Side-chain swaps in a minibinder against a Gemmata immunoglobulin-like domain

The starting design was a 92-residue minibinder that laid its second strand along its target, a bacterial spore germination immunoglobulin-like domain-containing protein from Gemmata. All structures and outcomes here were predicted computationally, and none has been tested by experiment.

Target sequence, possibly one domain of the protein: MPTPWITISQPTNGATVARSFTVSGKCEATVTSSQISVVLKDSGGATVATGALVTAVSGDWYSNISATQAYTGASVVATVSGTASDSVGSLTVS

Starting design: DDSGALYPMMFTATLGGIQYTFAHKARGSSAYFSEDEMADAALDFMRNNMPELDGAEFEVLSAESDAATVRVTDEDGEEREVTVTVRRRRLN

In silico complex, binder last:
């Protein structure tokens, strides 16, 4: 059984993004859309938005996030089945 | 050769240091846009995803199968160029 893994390709650490933006990346090829969770966290680590309609196809995934306000020092966390994860931080949501 | 299949398409533009991205699944045989299709897609992306450009005039300067460059003229007559790119993954 392949070990699940996930990485975030966009946005990169330190990026400035619009309030509506796409998170995308790579994952182990058998990971399905329902196994992936994507969240936006504020600088204090609280979840402030959840990516809707995660799509995963053969190791490529994306999720669109809509934030209702601006943030500095934000992060995005992508998780597979609550075990494997990746994050990008120092984001400015404009 | 994947006619009718849904492909992830990811649109990207940068303006004023801000990244604008939007992804959706697209249907059809179009691994590639025609130049006219790309121009139309770029304008649609900008109108739907870059609200600070409301009221500006757009002029497509060039378009290829995966990118278009659009001149944006604001109400003050200030011109900027925005390059919209699209990435897609073929399945099978």
């Amino acid at each position: 059984m392949p070990t699940p893994w996930i990485t975030i390709s966009q946005p990169t650490n330190g990026a400035t993004v619009a309030r509506s933006f796409t998170v995308s990346g790579k994952c182990e090829a058998t990971v399905t859309s329902s196994q992936i969770s994507v969240v936006l966290k504020d600088s204090g680590g609280a979840t402030v938005a959840t990516g809707a309609l995660v799509t995963a196809v053969s190791g490529d995934w994306y999720s669109n996030i809509s934030a209702t306000q601006a943030y500095t020092g934000a992060s995005v966390v992508a998780t597979v089945s609550g075990t494997a994860s990746d994050s990008v931080g120092s984001l400015t949501v404009s | 050769d994947d006619s009718g299949a849904l492909y992830p398409m990811m649109f990207t533009a940068t303006l004023g240091g801000i990244q604008y991205t939007f992804a959706h699944k697209a249907r059809g045989s179009s691994a590639y846009f025609s130049e006219d299709e790309m121009a139309d897609a770029a304008l649609d992306f900008m109108r739907n995803n870059m609200p600070e450009l409301d009221g500006a005039e757009f002029e497509v300067l060039s378009a290829e199968s995966d990118a278009a460059t659009v001149r944006v003229t604001d109400e003050d007559g200030e011109e900027r160029e925005v390059t919209v790119t699209v990435r897609r993954r073929r399945l099978n």

Binder residues 18 to 25 ran from the target's loop at Thr16 to Ala18, past its Thr22, to its Tyr62 and Asn64, making backbone hydrogen bonds along the way. The binder's first and fifth strands added side-chain contacts. Each mutant was made from the working design, the best so far, and compared with it. Swapped residues are always the binder's, and the residues they touch are the target's.

The first mutant was Ala23→Leu + Arg89→Tyr. Ala23 had rested on Thr22 and Tyr62, while Arg89 had formed a salt bridge with Asp60. The predicted hold on the target was far looser, and no reliable pose emerged. Crowding by leucine or loss of the charge pair could have been responsible.

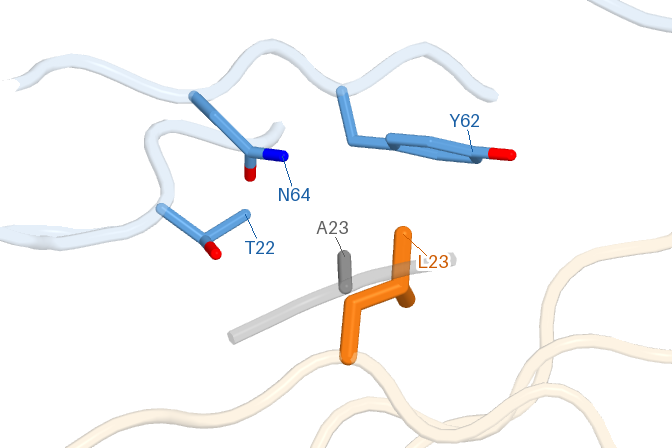
Ala23→Leu near target Thr22, Tyr62 and Asn64, with the old side chain gray, the new one orange and target residues blue. The close-ups each come from a single predicted structure, whose polar contacts are dashed; the text counts only contacts that most of the models share.

Tyr20→Phe + Phe22→Tyr moved a hydroxyl between two second-strand rings, which had lain against Ala18 and Asn64, respectively. Against the working design, the mutant was computed to be far worse. It could not be placed with confidence, leaving no contacts to explain why such conservative swaps cost so much.

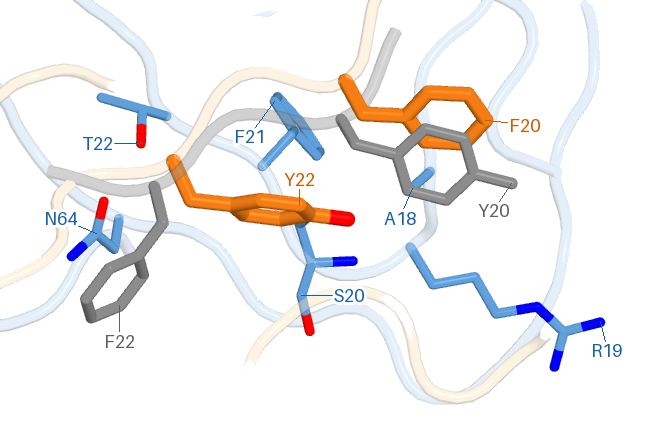
Tyr20→Phe + Phe22→Tyr, overlaid on the earlier pose near target Ala18, Thr22 and Asn64.

In Met10→Leu + Thr21→Ser, the first-strand methionine had only grazed Ser24 and Tyr62, and the threonine had hydrogen-bonded to the backbone of Thr22. The prediction was a large improvement, and this became the working design. Leu10 packed against Thr22 and Tyr62, while Ser21 kept the hydrogen bond. Better hydrophobic packing, a smaller hydroxyl-bearing residue, or both may have helped.

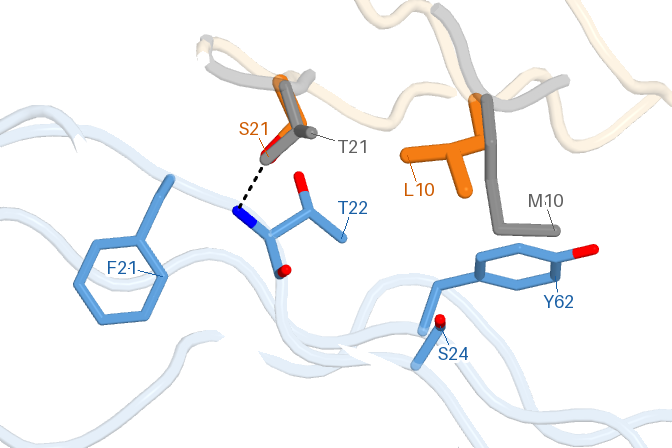
Met10→Leu + Thr21→Ser beside target Thr22, Ser24 and Tyr62.

Ala23→Val + His24→Phe replaced an alanine now touching Val54 and Tyr62 and a histidine that brushed Val54. The pair made a poorer predicted binder. Val23 kept its backbone bonds and traded Val54 for Thr22, while Phe24 found no lasting partner. The added ring apparently offered the target little, though neither swap was isolated.

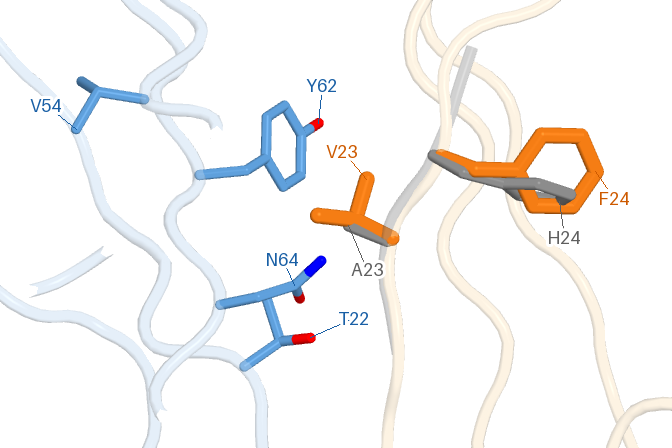
Ala23→Val + His24→Phe near target Thr22, Val54, Tyr62 and Asn64.

Ile18→Arg + Arg89→Gly altered both ends of the interface, where Ile18 had nestled against Val17, Ala18 and Ser94 and Arg89 had paired with Asp60. The modelled hold loosened greatly. Arg18 added Thr16 and a hydrogen bond to Ser94, but Gly89 left the target, and the binder's Leu91 lost Val57. The new contacts seemingly could not offset these losses.

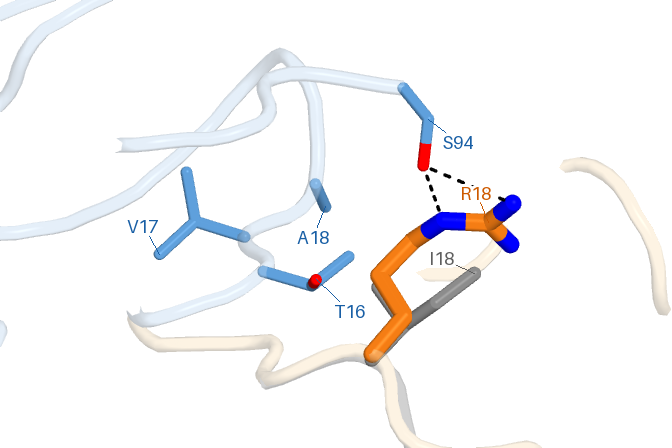
Ile18→Arg beside target Thr16, Val17, Ala18 and Ser94.

Ala23→Val + Arg89→Glu changed the alanine on Val54 and Tyr62 and reversed the charge facing Asp60. The predicted effect was a looser hold. Val23 again touched Thr22 and Tyr62, and Glu89 stayed close to Asp60, where repulsion between two carboxylates was the likely cost.

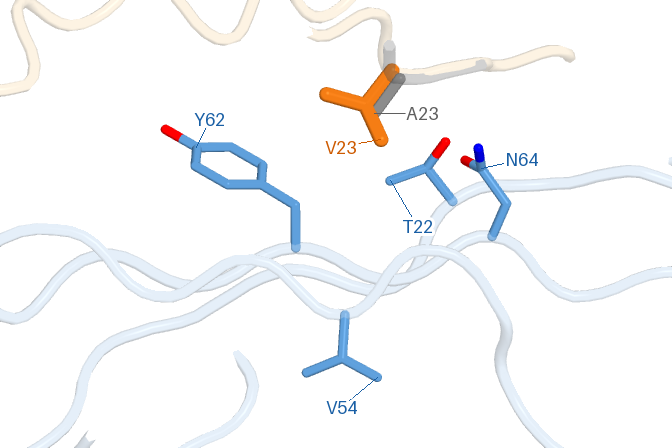
Ala23→Val near target Thr22, Val54, Tyr62 and Asn64.

In Gln19→Met + Leu91→Ser, the glutamine had touched Val17 and paired its backbone with Thr16 and Ala18, and the loop leucine had covered Val57. The mutant was computed to be worse than the working design. Met19 kept those contacts and reached Pro11, but Ser91 drifted free and the binder's Ala23 lost Val54. The lost hydrophobic packing may have outweighed the gain.

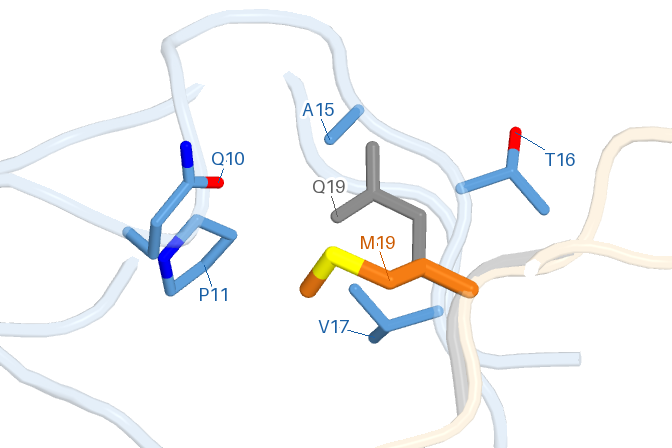
Gln19→Met near target Pro11, Thr16 and Val17.

Pro8→Ile + Ala23→Val replaced a first-strand proline resting on Thr55 and the alanine on Val54 and Tyr62. This was a predicted improvement, and both swaps were kept. Ile8 spanned Thr55 and Tyr62, and Val23 met Thr22 and Tyr62, although the binder's Leu10 slipped off the tyrosine. Both β-branched side chains suit strands and plausibly fitted well around the ring. Val23 had also appeared in two poorer mutants, so its own contribution remained uncertain.

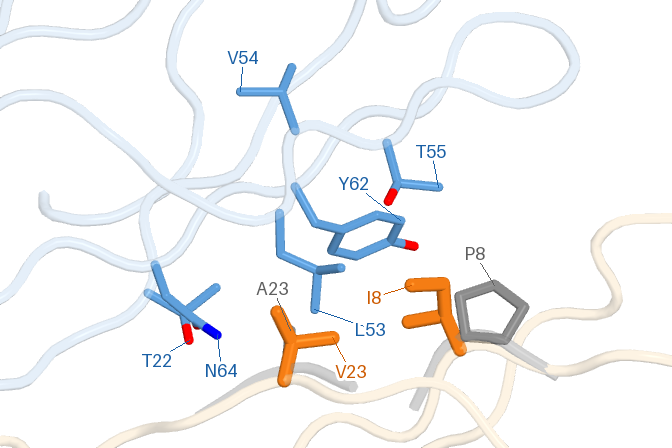
Pro8→Ile + Ala23→Val around target Thr22, Thr55, Tyr62 and Asn64.

Ser21→Met alone changed the serine that sat against Thr22 and bonded to its backbone. It made a far poorer predicted binder, with no dependable pose. Methionine cannot supply that hydrogen bond and was probably too long for the space.

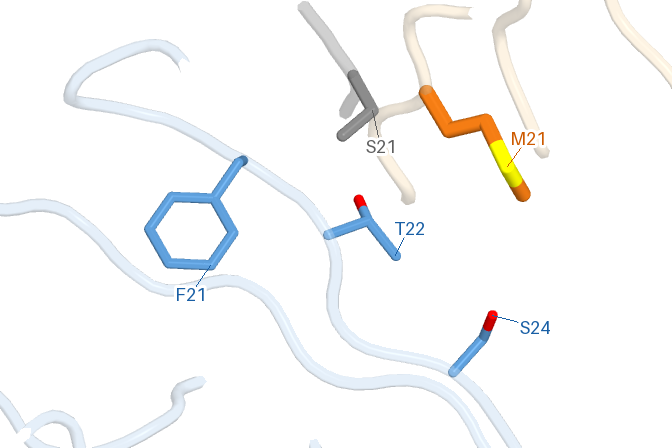
Ser21→Met beside target Phe21, Thr22 and Ser24.

Ser21→Arg put a long, charged side chain at the same contact with Thr22. The computed hold loosened sharply, and the pose was again uncertain. Since arginine can donate hydrogen bonds, the result suggested that size and reach mattered as well as polarity.

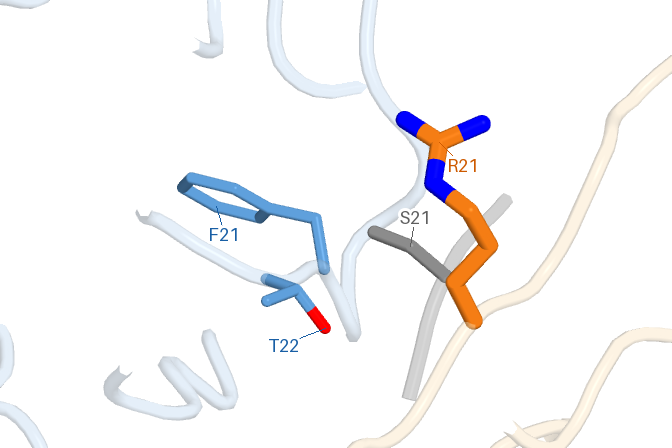
Ser21→Arg beside target Phe21 and Thr22.

Ile18→Thr + Val23→Ala trimmed the isoleucine on Val17, Ala18 and Ser94 and the valine on Thr22 and Tyr62. The predicted hold was much looser. Thr18 exchanged packing on Ser94 for a hydrogen bond, and Ala23 kept its backbone bonds but no longer packed on Thr22. Reduced nonpolar contact at either site could account for this.

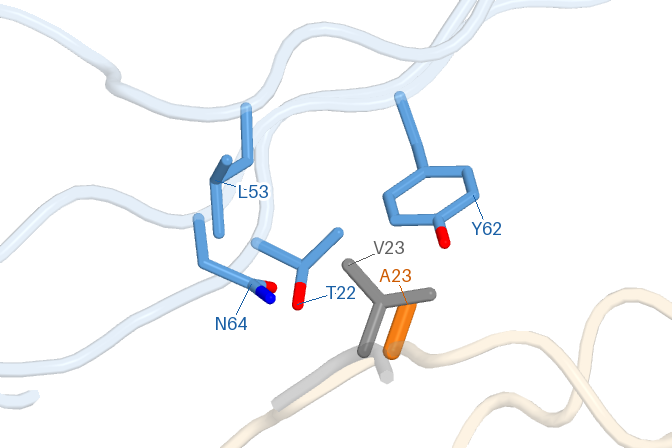
Val23→Ala near target Thr22, Leu53, Tyr62 and Asn64.

In His24→Leu + Arg89→Gly, the histidine had just skimmed Leu53, and the arginine had lain on Val57 while pairing with Asp60. The mutant was modelled as far worse. Leu24 remained equally peripheral and Gly89 made no stable contact, pointing to the missing arginine as the likelier cause.

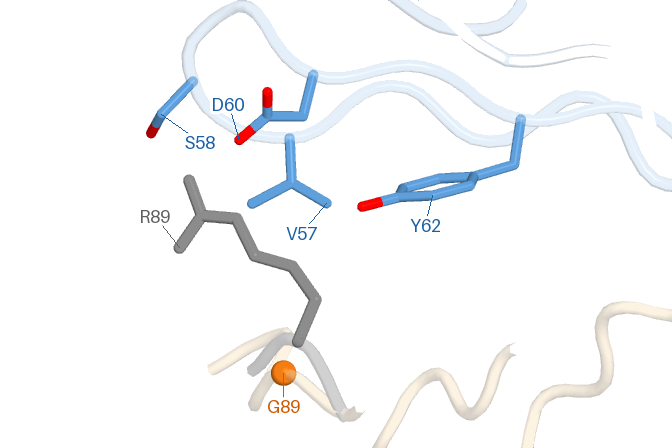
Arg89→Gly near target Val57, Asp60 and Tyr62.

Ile18→Leu + Arg89→Pro changed the residue on Val17, Ala18 and Ser94 and the partner of Asp60. The prediction was a large regression. Leu18 lost Val17, and Pro89 only brushed Tyr62. The binder's second strand also rearranged: Ser21 gained bonds to target Ser20 and Thr22, but Gln19 lost its backbone pairing and Val23 its bond to Thr22. That shift and the lost salt bridge probably both contributed.

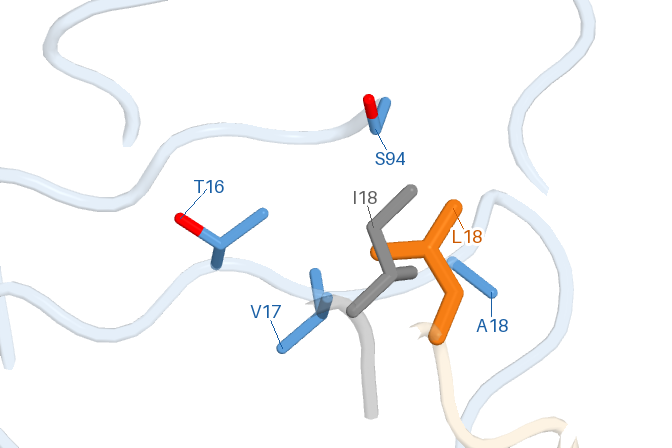
Ile18→Leu beside target Thr16, Val17, Ala18 and Ser94.

Gly28→Arg changed a second-strand residue that had no consistent contact with the target. It made a better predicted binder and was carried forward. Arg28 also stayed clear of the target, although the binder's Lys25 now packed against Thr55. Replacing a flexible glycine may have steadied the strand, but the contacts did not establish a cause.

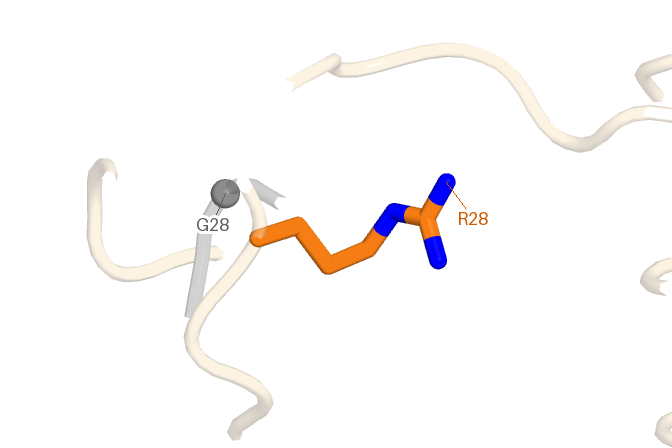
Gly28→Arg, with no target residue near enough to be drawn.

Val23→Gln replaced the valine on Thr22 and Tyr62 with a longer, polar residue. The expected hold loosened greatly. Gln23 kept the backbone bonds, reached Leu53 and Asn64, and hydrogen-bonded to the Leu53 backbone, while the binder's Lys25 lost Thr55. Despite the added contacts, the site seemed to prefer a compact nonpolar group.

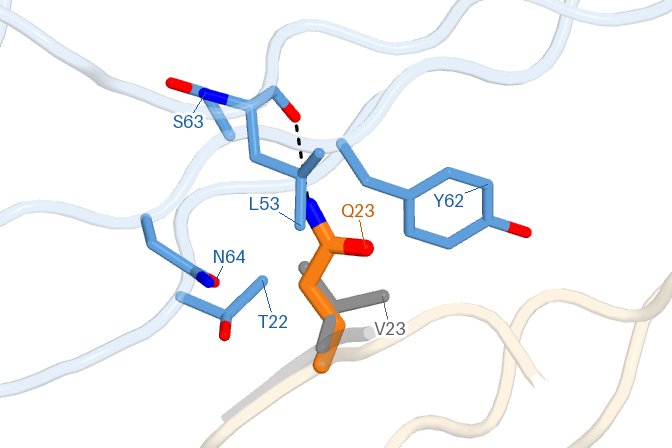
Val23→Gln among target Thr22, Leu53, Tyr62 and Asn64.

Gln19→Leu + Ser21→Tyr changed the glutamine paired with Thr16 and Ala18 and the serine bonded to Thr22. The predicted hold was far looser, with no trustworthy pose. Tyrosine's bulk was the likelier cause, given the other large residues tried at position 21, though leucine could not be cleared.

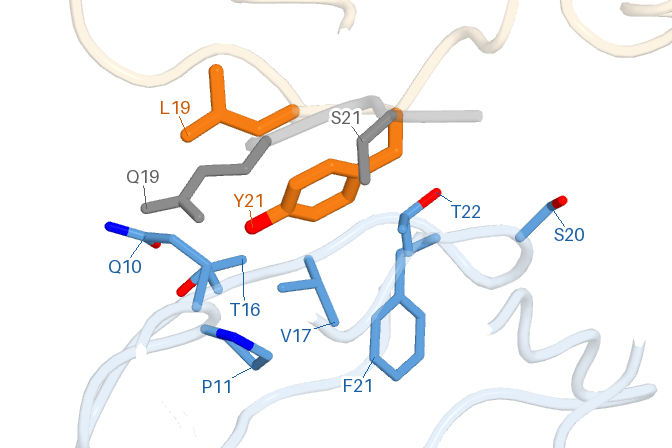
Gln19→Leu + Ser21→Tyr, overlaid on the earlier pose near target Thr16, Val17 and Thr22.

Ile8→Asn + Leu10→Ala changed the first-strand pair that covered Thr55, Thr22 and Tyr62. The mutant was computed to be far worse. Asn8 retained only Thr55 and Ala10 only Tyr62, suggesting that this surface needed fuller hydrophobic cover.

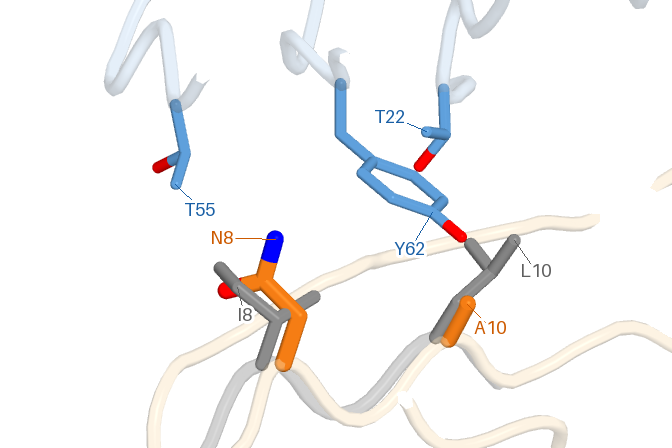
Ile8→Asn + Leu10→Ala near target Thr22, Thr55 and Tyr62.

The best design overall carried Pro8→Ile + Met10→Leu + Thr21→Ser + Ala23→Val + Gly28→Arg. It was predicted to bind far better than the starting design, with a confidently modelled interface.

Final design: DDSGALYIMLFTATLGGIQYSFVHKARRSSAYFSEDEMADAALDFMRNNMPELDGAEFEVLSAESDAATVRVTDEDGEEREVTVTVRRRRLN

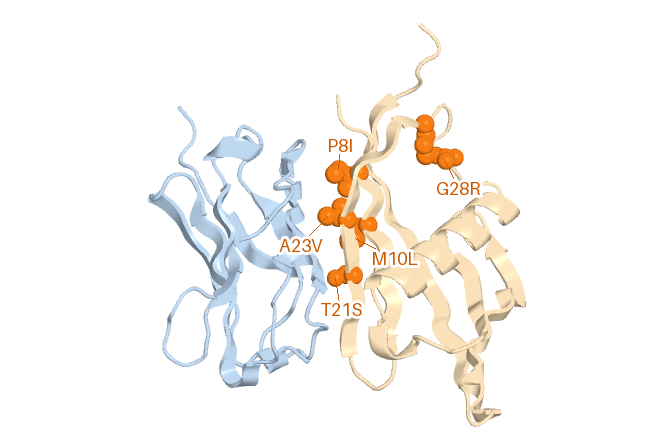
The final complex, with the target pale blue, the binder pale orange and side chains that differ from the start as orange spheres.

The predictions favored a binder strand whose backbone bonded to target Thr16 and Ala18 through position 19, and to Thr22 and Asn64 through positions 22 and 23. Position 21 was best filled by a small hydroxyl-bearing residue, and position 23 by a compact nonpolar one. Branched hydrophobic residues at binder positions 8 and 10 covered target Thr22, Thr55 and Tyr62. Arginine at 28 was preferred to glycine, apparently indirectly. Evidence from paired swaps supported keeping the binder's Ile18 against the target's Val17 loop, its Tyr20 and Phe22 rings, Arg89 opposite Asp60, and Leu91 over Val57. The predictions disfavored bulky residues at 21, long ones at 23, small or polar replacements at 8 and 10, and removal or reversal of the positive charge at 89.